# Shaping a minibinder against a NusG family protein

A phenylalanine ring sits on a loop of the target, in a site it shares with an isoleucine, a threonine, a glutamine and several arginines. The target is a transcription termination/antitermination NusG family protein from Collinsella intestinalis, possibly a single domain of it. All structures and outcomes described here were computed, and none was measured in an experiment.

Target sequence: MWYVIQVITGKEQKTVESILDVVPHEVLQECFFPQYTTEIKIKGQWVAIDKPMFPGYLIAVTDDPYGLDRELHKLNLFARIVSQGRVLLPLDQSDIKIIDSCTEPGHRVIPMSRGFKVGDSVSIDRGPLVGQQARIKRINRRKSTALIELNLCGRIVSARMGLALISADGGGSHIGT

Starting binder, 71 residues: MLTDHELMEESIMEYLEEKGASDKLKKKVKELFAKYKGADLWEKIVDAVVDAGANRFLFELNDIYNKYMVQ

Predicted complex (target, then binder):
Amino acid sequence: MWYVIQVITGKEQKTVESILDVVPHEVLQECFFPQYTTEIKIKGQWVAIDKPMFPGYLIAVTDDPYGLDRELHKLNLFARIVSQGRVLLPLDQSDIKIIDSCTEPGHRVIPMSRGFKVGDSVSIDRGPLVGQQARIKRINRRKSTALIELNLCGRIVSARMGLALISADGGGSHIGT
Amino acid sequence: MLTDHELMEESIMEYLEEKGASDKLKKKVKELFAKYKGADLWEKIVDAVVDAGANRFLFELNDIYNKYMVQ
């Protein structure tokens, strides 16, 4: 099952390293923070960069979440599994699929999606956002990002994914997906 | 209209006041807002809170930072 660990924003990598150094593999199969690729313009050129999908959050893959929780409490770190009261809450399978379907252990970087804006509508033809248009709340064309909402253990959390929009107002190009 | 930097300052200072943070910590955080921005500011705030032994505040402060600085 996948669980969410809250950490200090900007300390994601260091916290992953500290957890993996100490927590036994018997209680922790994988620990990571998902990233997304986007493009930004630097000195007139588009450059691909990776950013945290959820600043301040890690994902833990474990069959023993309460054992993991006990191990985390022994550490002098700001890391706690998201819970409701004493109940540790797993991620919904639909949220897991957004990340797991297009990434793999050791490389949890979500690739850019591609789409077209036709009038007021957006059509996603390639990448992880295909079939997820209903989740998109905002698109930032300058930053090549889509803002999506996920249900992280009962909390509505905004996340970002890379999205390149191609203008279709020239008319002749249709997406045959 | 307040900027995201100014809104974040207002929210963090209100939280620290509500939770009874020391005058020394509140003064330090206010000074950091005047001097730093963005991720540099956040790093300095975390360091100041840790140095003050006020780590119990960090998860809520983290939520406030994310609210205003996640673009």
């Amino acid at each position: 099952m996948w669980y969410v660990i809250q950490v200090i924003t900007g300390k994601e990598q260091k916290t992953v390293e500290s957890i993996l150094d100490v927590v036994p593999h018997e209680v922790l199969q994988e620990c990571f923070f998902p990233q997304y690729t986007t493009e930004i313009k630097i000195k007139g050129q588009w450059v691909a960069i990776d950013k945290p999908m959820f600043p301040g959050y890690l994902i833990a893959v474990t069959d023993d979440p309460y054992g993991l929780d006990r191990e985390l409490h022994k550490l002098n770190l700001f890391a706690r599994i998201v819970s409701q009261g004493r109940v540790l809450l797993p991620l919904d399978q639909s949220d897991i699929k957004i990340i797991d379907s297009c990434t793999e252990p050791g490389h949890r970087v979500i690739p850019m999606s591609r789409g077209f804006k036709v009038g007021d509508s957006v059509s996603i033809d390639r990448g992880p956002l295909v079939g997820q248009q209903a989740r998109i709340k905002r698109i930032n064309r300058r930053k090549s990002t889509a803002l999506i909402e996920l249900n992280l253990c009962g909390r509505i959390v905004s996340a970002r994914m890379g999205l390149a929009l191609i203008s279709a107002d020239g008319g002749g190009s249709h997406i045959g997906t | 209209m307040l900027t995201d930097h100014e809104l974040m300052e207002e929210s963090i200072m209100e939280y620290l006041e509500e939770k009874g943070a020391s005058d020394k910590l509140k003064k330090k955080v206010k000074e950091l807002f005047a001097k730093y921005k963005g991720a540099d500011l956040w790093e300095k705030i975390v360091d100041a809170v840790v140095d003050a032994g006020a780590n119990r505040f960090l998860f809520e402060l983290n939520d406030i930072y994310n609210k205003y600085m996640v673009q």

That ring is the target's Phe78. In the starting model, the binder's fourth helix lay across it and the target's Ile8, with polar side chains reaching the target's Gln6, Thr9 and Arg155. In each round, a script made replacements in the best design so far, and the variant was carried forward only if it compared favorably. Replaced residues always belong to the binder.

## Round 1: positions 59 and 62

Phe59 to Asn and Asn62 to Phe exchanged two side chains on the fourth helix. Phe59 had rested against the target's Gln6, Phe78 and Arg80. Asn62 had touched the target's Ile8 and hydrogen-bonded to its Val7 backbone and to Thr9.

The swap was predicted to weaken binding greatly, and the binder could not be placed reliably. Although the composition was unchanged, a ring probably could not satisfy the backbone groups that the amide had served, nor could a small amide cover the ring's old surface.

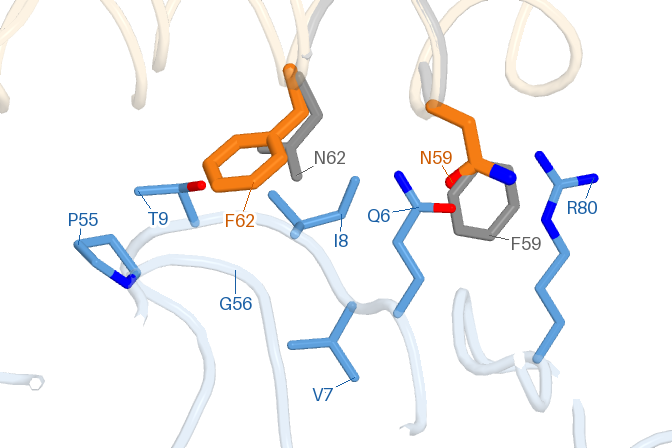
Phe59 to Asn and Asn62 to Phe, laid onto the earlier design's pose near target Gln6, Val7, Thr9 and Arg80, with old side chains gray, new ones orange and target residues blue. These views use one predicted model apiece and draw its polar contacts as dashes; the text goes by what most predictions agree on, which may be fewer bonds.

## Round 2: positions 58 and 59

Leu58 to Trp and Phe59 to Val altered neighbors on the same helix. Leu58 had lain against the target's Ile8 and Phe78, the latter shared with Phe59.

Binding was predicted to weaken, with no dependable pose to inspect. Tryptophan may have crowded position 58, or valine may have left a gap at 59.

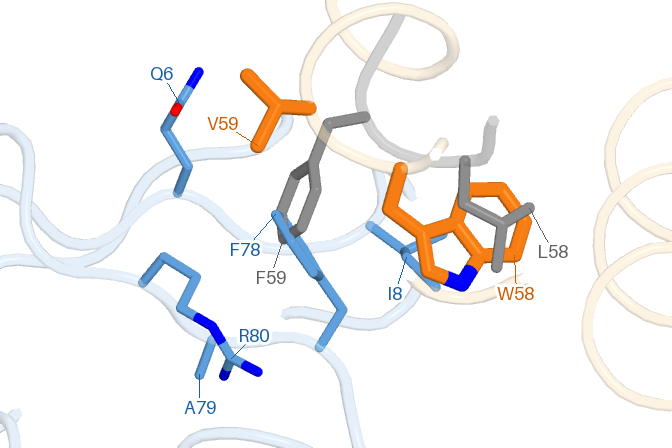
Leu58 to Trp and Phe59 to Val beside target Gln6, Ile8, Phe78 and Arg80.

## Round 3: positions 55 and 62

Asn55 to Leu and Asn62 to Leu made two polar positions hydrophobic. Asn55 had leaned on the target's Phe78, while Asn62 bonded to the target's Val7 and Thr9.

This pair was predicted to weaken binding severely and left the complex unresolved. Leucine is close to asparagine in size, but its side chain cannot hydrogen-bond. Lost bonds at 62 would explain both this round and round 1, though neither changed that position alone.

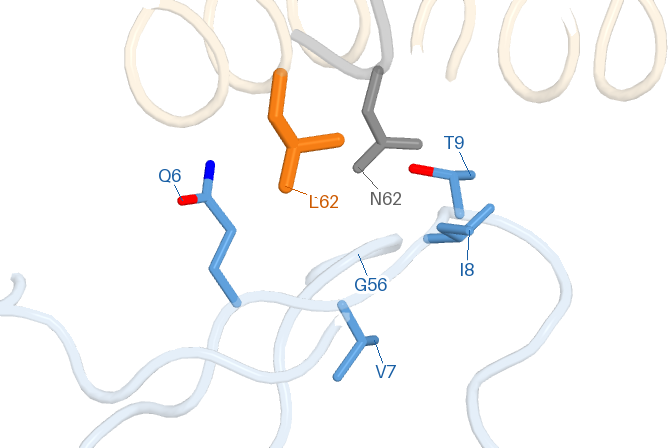
Asn62 to Leu near target Val7, Ile8 and Thr9.

## Round 4: positions 58 and 70

The replacements were Leu58 to Ile and Val70 to Glu. Leu58 had contacted the target's Ile8 and Phe78, and Val70, in the binder's tail, had only grazed the target's Pro55 and Arg160.

Together they were predicted to strengthen binding, and this variant became the best design so far. Ile58 kept the same partners, Glu70 made no lasting contact, and the binder's Met69 settled against the target's Thr9. Isoleucine's different branching may have adjusted the fit, or glutamate may have suited an exposed position, but the contacts did not decide between them.

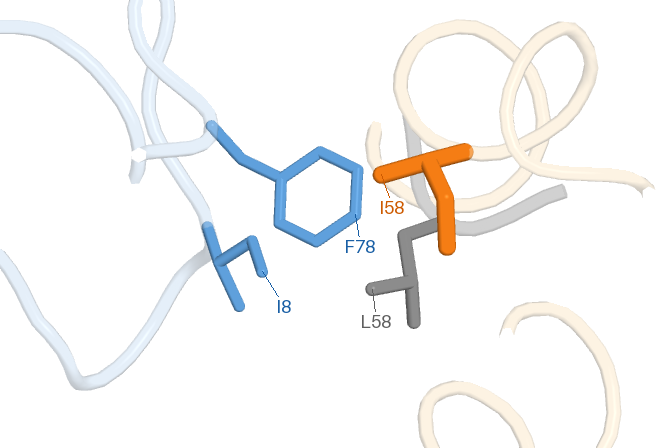
Leu58 to Ile with target Ile8 and Phe78.

## Round 5: positions 42 and 59

Trp42 to Leu and Phe59 to Met took aromatic rings from the third and fourth helices. Trp42 had covered the target's Ile8, and Phe59 now spanned the target's Gln6, Val7, Phe78, Ala79 and Arg80.

The variant was predicted to weaken binding sharply, and its placement was uncertain. Both new side chains were hydrophobic, so the loss of broad, rigid surfaces was a plausible cause.

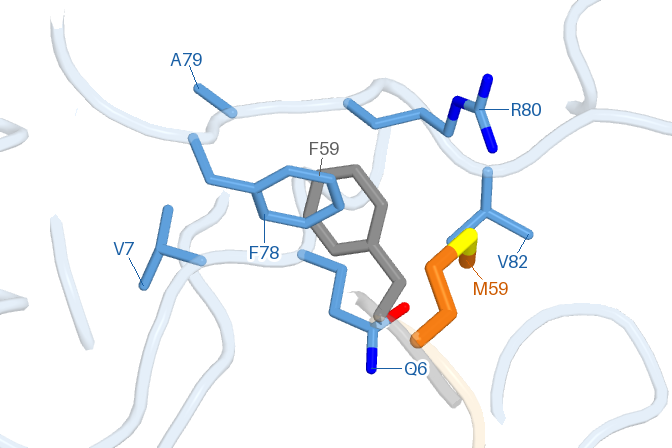
Phe59 to Met among target Gln6, Val7, Phe78, Ala79 and Arg80.

## Round 6: positions 60 and 63

Glu60 to Trp came with Asp63 to Glu, both on the fourth helix. Glu60 had brushed the target's Arg80. Asp63 had hydrogen-bonded to the target's Gln6 and Tyr57 and formed a salt bridge with its Arg155.

A large weakening of binding was predicted, and no trustworthy pose emerged. Glutamate preserved the charge at 63, but its extra carbon may have misplaced the carboxylate. The bulky Trp60 could equally have been responsible.

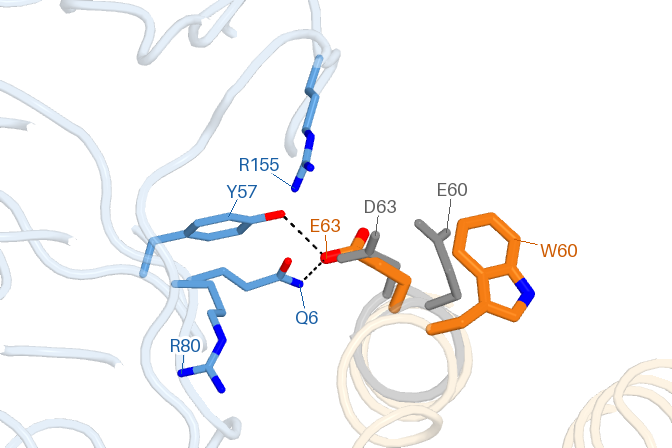
Glu60 to Trp and Asp63 to Glu near target Gln6, Tyr57, Arg80 and Arg155.

## Round 7: positions 59 and 70

Phe59 to Met was paired with Glu70 to Lys. Phe59 had covered the patch around the target's Phe78, whereas Glu70 had no steady partner.

These replacements were predicted to weaken binding substantially. Met59 touched the target's Gln6 and Arg155, adding a backbone hydrogen bond to Gln6, but left Phe78, as did the binder's Val50 and Asn55. Lys70 skimmed the target's Lys143, a like charge. The binder's Glu60 gained a salt bridge to Arg155, which apparently could not offset the uncovered hydrophobic surface.

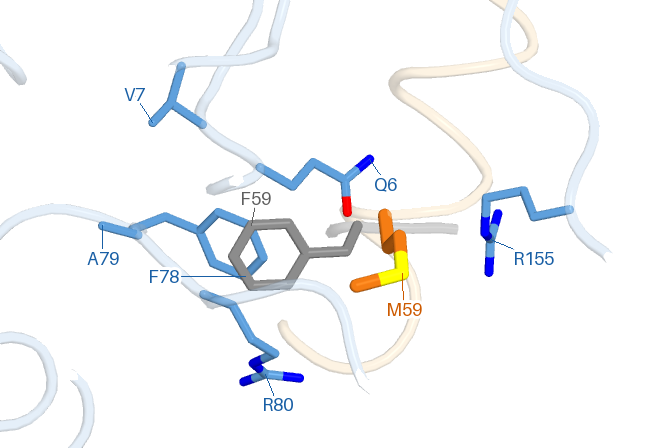
Phe59 to Met with target Gln6, Phe78, Arg80 and Arg155.

## Round 8: positions 58 and 59

Ile58 to Phe and Phe59 to Pro changed adjacent residues that had both touched the target's Phe78.

The result was predicted to weaken binding markedly. Phe58 retained the target's Ile8 and Phe78, and Pro59 still reached Gln6 and Phe78 but lost Arg80. The binder's Val50 and Asn55 left Phe78, and its Asp63 lost the bond to Gln6. Proline lacks the backbone NH that a helix uses, so distortion may have contributed, as may the larger residue at 58.

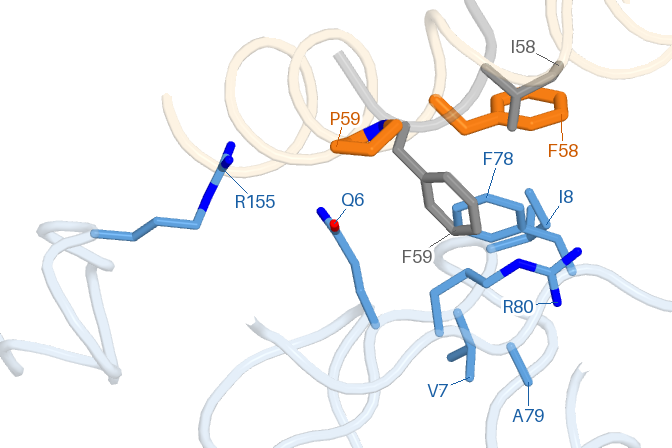
Ile58 to Phe and Phe59 to Pro near target Gln6, Ile8, Phe78 and Arg80.

## Round 9: positions 42 and 58

Trp42 to Met and Ile58 to Arg replaced residues that had both lain against the target's Ile8, with Ile58 also meeting Phe78.

Predicted binding weakened greatly, and the binder found no convincing position. Burying arginine's charge against hydrocarbon would be costly, and methionine offers less surface than tryptophan.

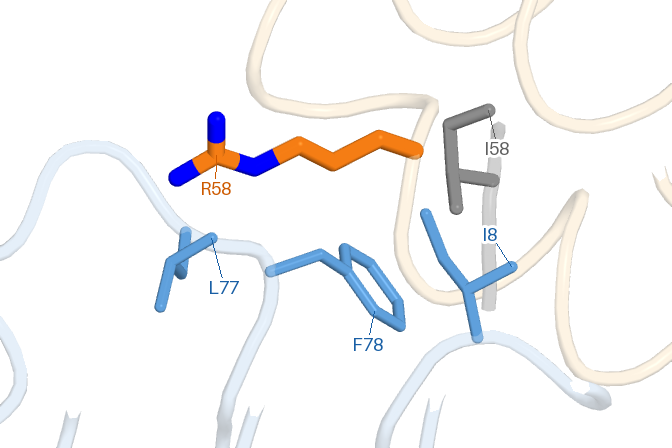
Ile58 to Arg beside target Ile8, Leu77 and Phe78.

## Round 10: positions 41 and 58

Leu41 to Val changed a third-helix residue with no steady target contact. Ile58 to Leu restored the original side chain facing the target's Ile8 and Phe78.

The combination was predicted to weaken binding considerably. Leu58 kept both partners and Val41 stayed clear of the target, but the binder's Met69 lost the target's Thr9. This mirrored round 4 without explaining so large a drop. Valine, which is less comfortable in helices, may also have disturbed the binder's fold.

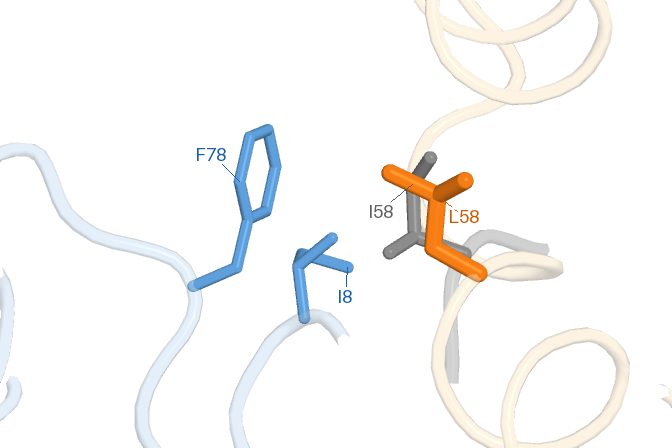
Ile58 to Leu against target Ile8 and Phe78.

## Round 11: positions 50 and 63

Val50 to Ala shortened a third-helix side chain touching the target's Phe78. Asp63 to Met removed the carboxylate that had engaged the target's Gln6, Tyr57 and Arg155.

Binding was predicted to weaken drastically, with the pose left in doubt. Less cover for Phe78 and the loss of a charged partner for Arg155 were both plausible causes.

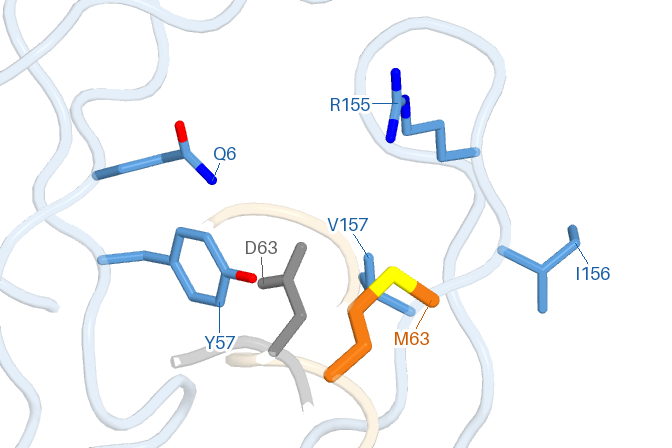
Asp63 to Met near target Gln6, Tyr57 and Arg155.

## Round 12: positions 59 and 65

Phe59 to Trp enlarged the ring beside the target's Phe78 and Arg80. Tyr65 to Pro replaced a fourth-helix residue that had rested on the target's Thr9.

The pair was predicted to weaken binding by a wide margin. Trp59 retained most of the old contacts, but Pro65 hardly reached Thr9. The binder's Asn66 and Met69 also lost Thr9, and its Asp63 lost the bond to the target's Gln6. Losses clustered around 65 suggested that proline had disrupted the end of the helix.

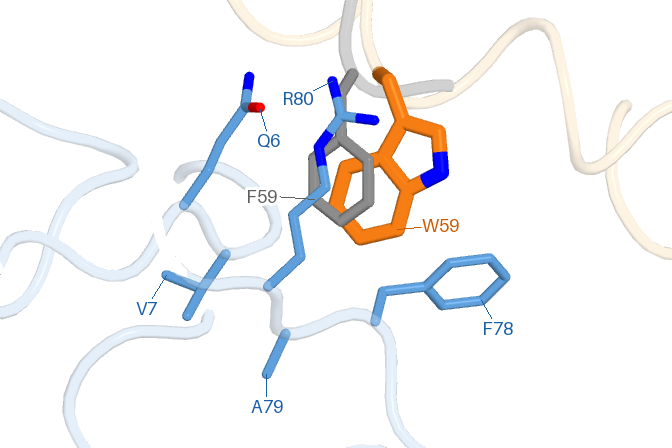
Phe59 to Trp among target Gln6, Val7, Phe78, Ala79 and Arg80.

## Round 13: positions 50 and 59

Val50 to Ala and Phe59 to Leu reduced two side chains that had bordered the target's Phe78.

Here the prediction was for much weaker binding. Ala50 made no lasting contact, Leu59 reached only the target's Gln6, and the binder's Asp63 lost its bond to that glutamine. The smaller side chains probably left Phe78 poorly enclosed.

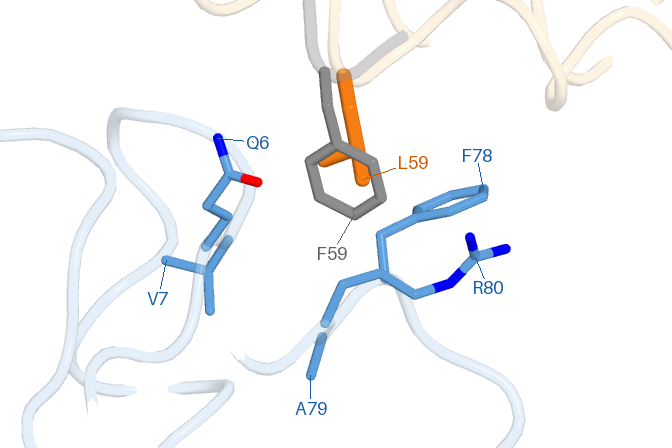
Phe59 to Leu near target Gln6, Phe78 and Arg80.

## Round 14: positions 58 and 66

Ile58 to Glu accompanied Asn66 to Tyr. Ile58 had faced the target's Ile8 and Phe78, and Asn66 had hydrogen-bonded to the target's Thr9 and the backbone of its Pro55.

They were predicted to weaken binding steeply, and no credible arrangement was found. As in round 9, a charge at 58 probably suited its oily surroundings poorly. Tyrosine may also have been too long to reproduce the amide's bonds.

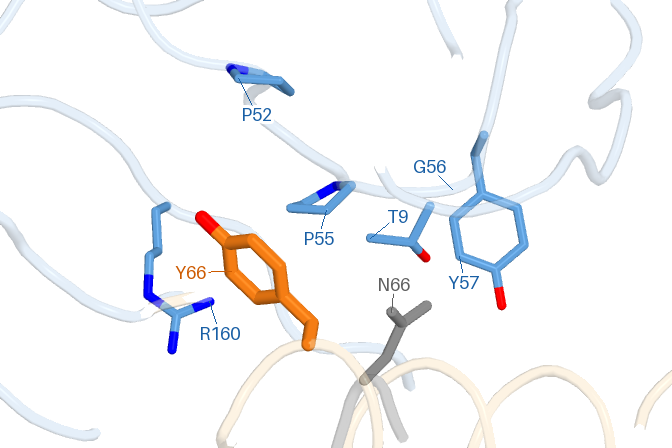
Asn66 to Tyr near target Thr9, Pro55, Tyr57 and Arg160.

## Round 15: positions 59 and 71

Phe59 to Trp was combined with Gln71 to Trp. Phe59 had covered the target's Phe78 patch, and Gln71, the binder's last residue, had only lightly touched the target's Lys143 and Arg160.

This variant was predicted to strengthen binding greatly and became the best design so far. Trp59 contacted the target's Gln6, Val7, Phe78 and Arg80. Trp71 spread across the target's Arg138, Ile139, Asn140, Thr145, Leu147 and Arg160, although the binder's Val46 and Asn62 slipped off the target's Ile8.

An indole can lie against both hydrophobic groups and arginine side chains, so the tail plausibly gained an anchor, though the two replacements could not be credited separately. The success of a variant containing Trp59 also pointed toward Pro65 as the trouble in round 12.

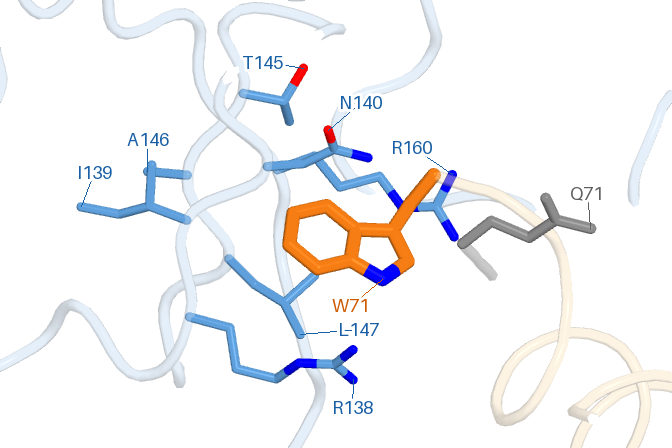
Gln71 to Trp with target Arg138, Ile139, Asn140, Thr145, Leu147 and Arg160.

## Round 16: positions 63 and 71

The replacements were Asp63 to Phe and Trp71 to Tyr. Asp63 had engaged the target's Gln6 and Arg155, and Trp71 had covered the patch around the target's Leu147.

The changes were predicted to weaken binding, so neither was kept. Phe63 lay against Arg155 without the former polar bonds, while the binder's Glu60 took up a salt bridge to that arginine. Tyr71 made a backbone hydrogen bond with the target's Lys143 but retained only Arg160 from the old patch, perhaps because its ring was too small.

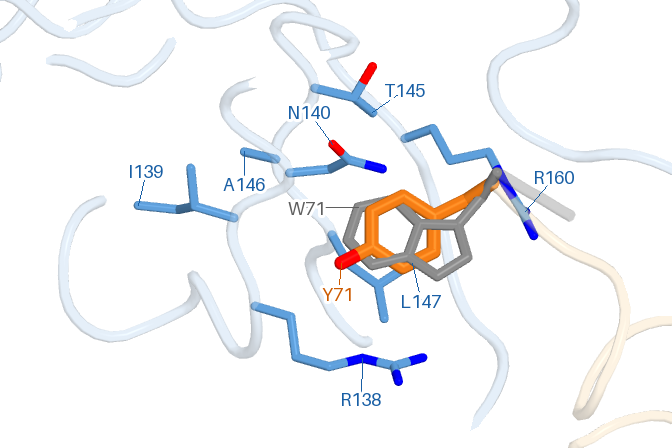
Trp71 to Tyr near target Arg138, Thr145, Leu147 and Arg160.

## The resulting design

The best design overall came from round 15 and carried Leu58 to Ile, Phe59 to Trp, Val70 to Glu and Gln71 to Trp. It was predicted to bind far more strongly than the starting design, with a confidently modelled interface in which Glu70 formed a salt bridge to the target's Lys143.

Final sequence: MLTDHELMEESIMEYLEEKGASDKLKKKVKELFAKYKGADLWEKIVDAVVDAGANRFIWELNDIYNKYMEW

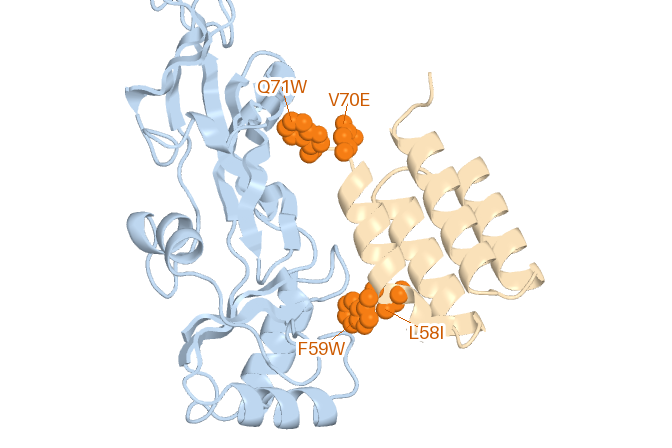
The whole final complex, with the target pale blue, the binder pale orange and side chains that differ from the start shown as orange spheres.

## What this target wants from a binder

The predictions favored close cover of the target's Ile8 and Phe78: an isoleucine at binder position 58 and a large aromatic ring at 59, supported by Trp42, Val50 and Asn55. Alongside these they favored short polar side chains, with Asn62 and Asn66 bonding to the target's Thr9 and nearby backbone, and Asp63 meeting its Gln6 and Arg155. The binder's Tyr65 and Met69 added cover for Thr9. In the tail, the preferred design had an acid at 70 and a tryptophan at 71, lying on the target's strands and loops around Leu147.

The predictions disfavored variants with a charge or a large ring at 58, smaller side chains at 42, 50 or 59, proline within the fourth helix, or hydrophobic groups in place of the hydrogen-bonding residues. Since every round changed two positions, these preferences are inferences from combinations.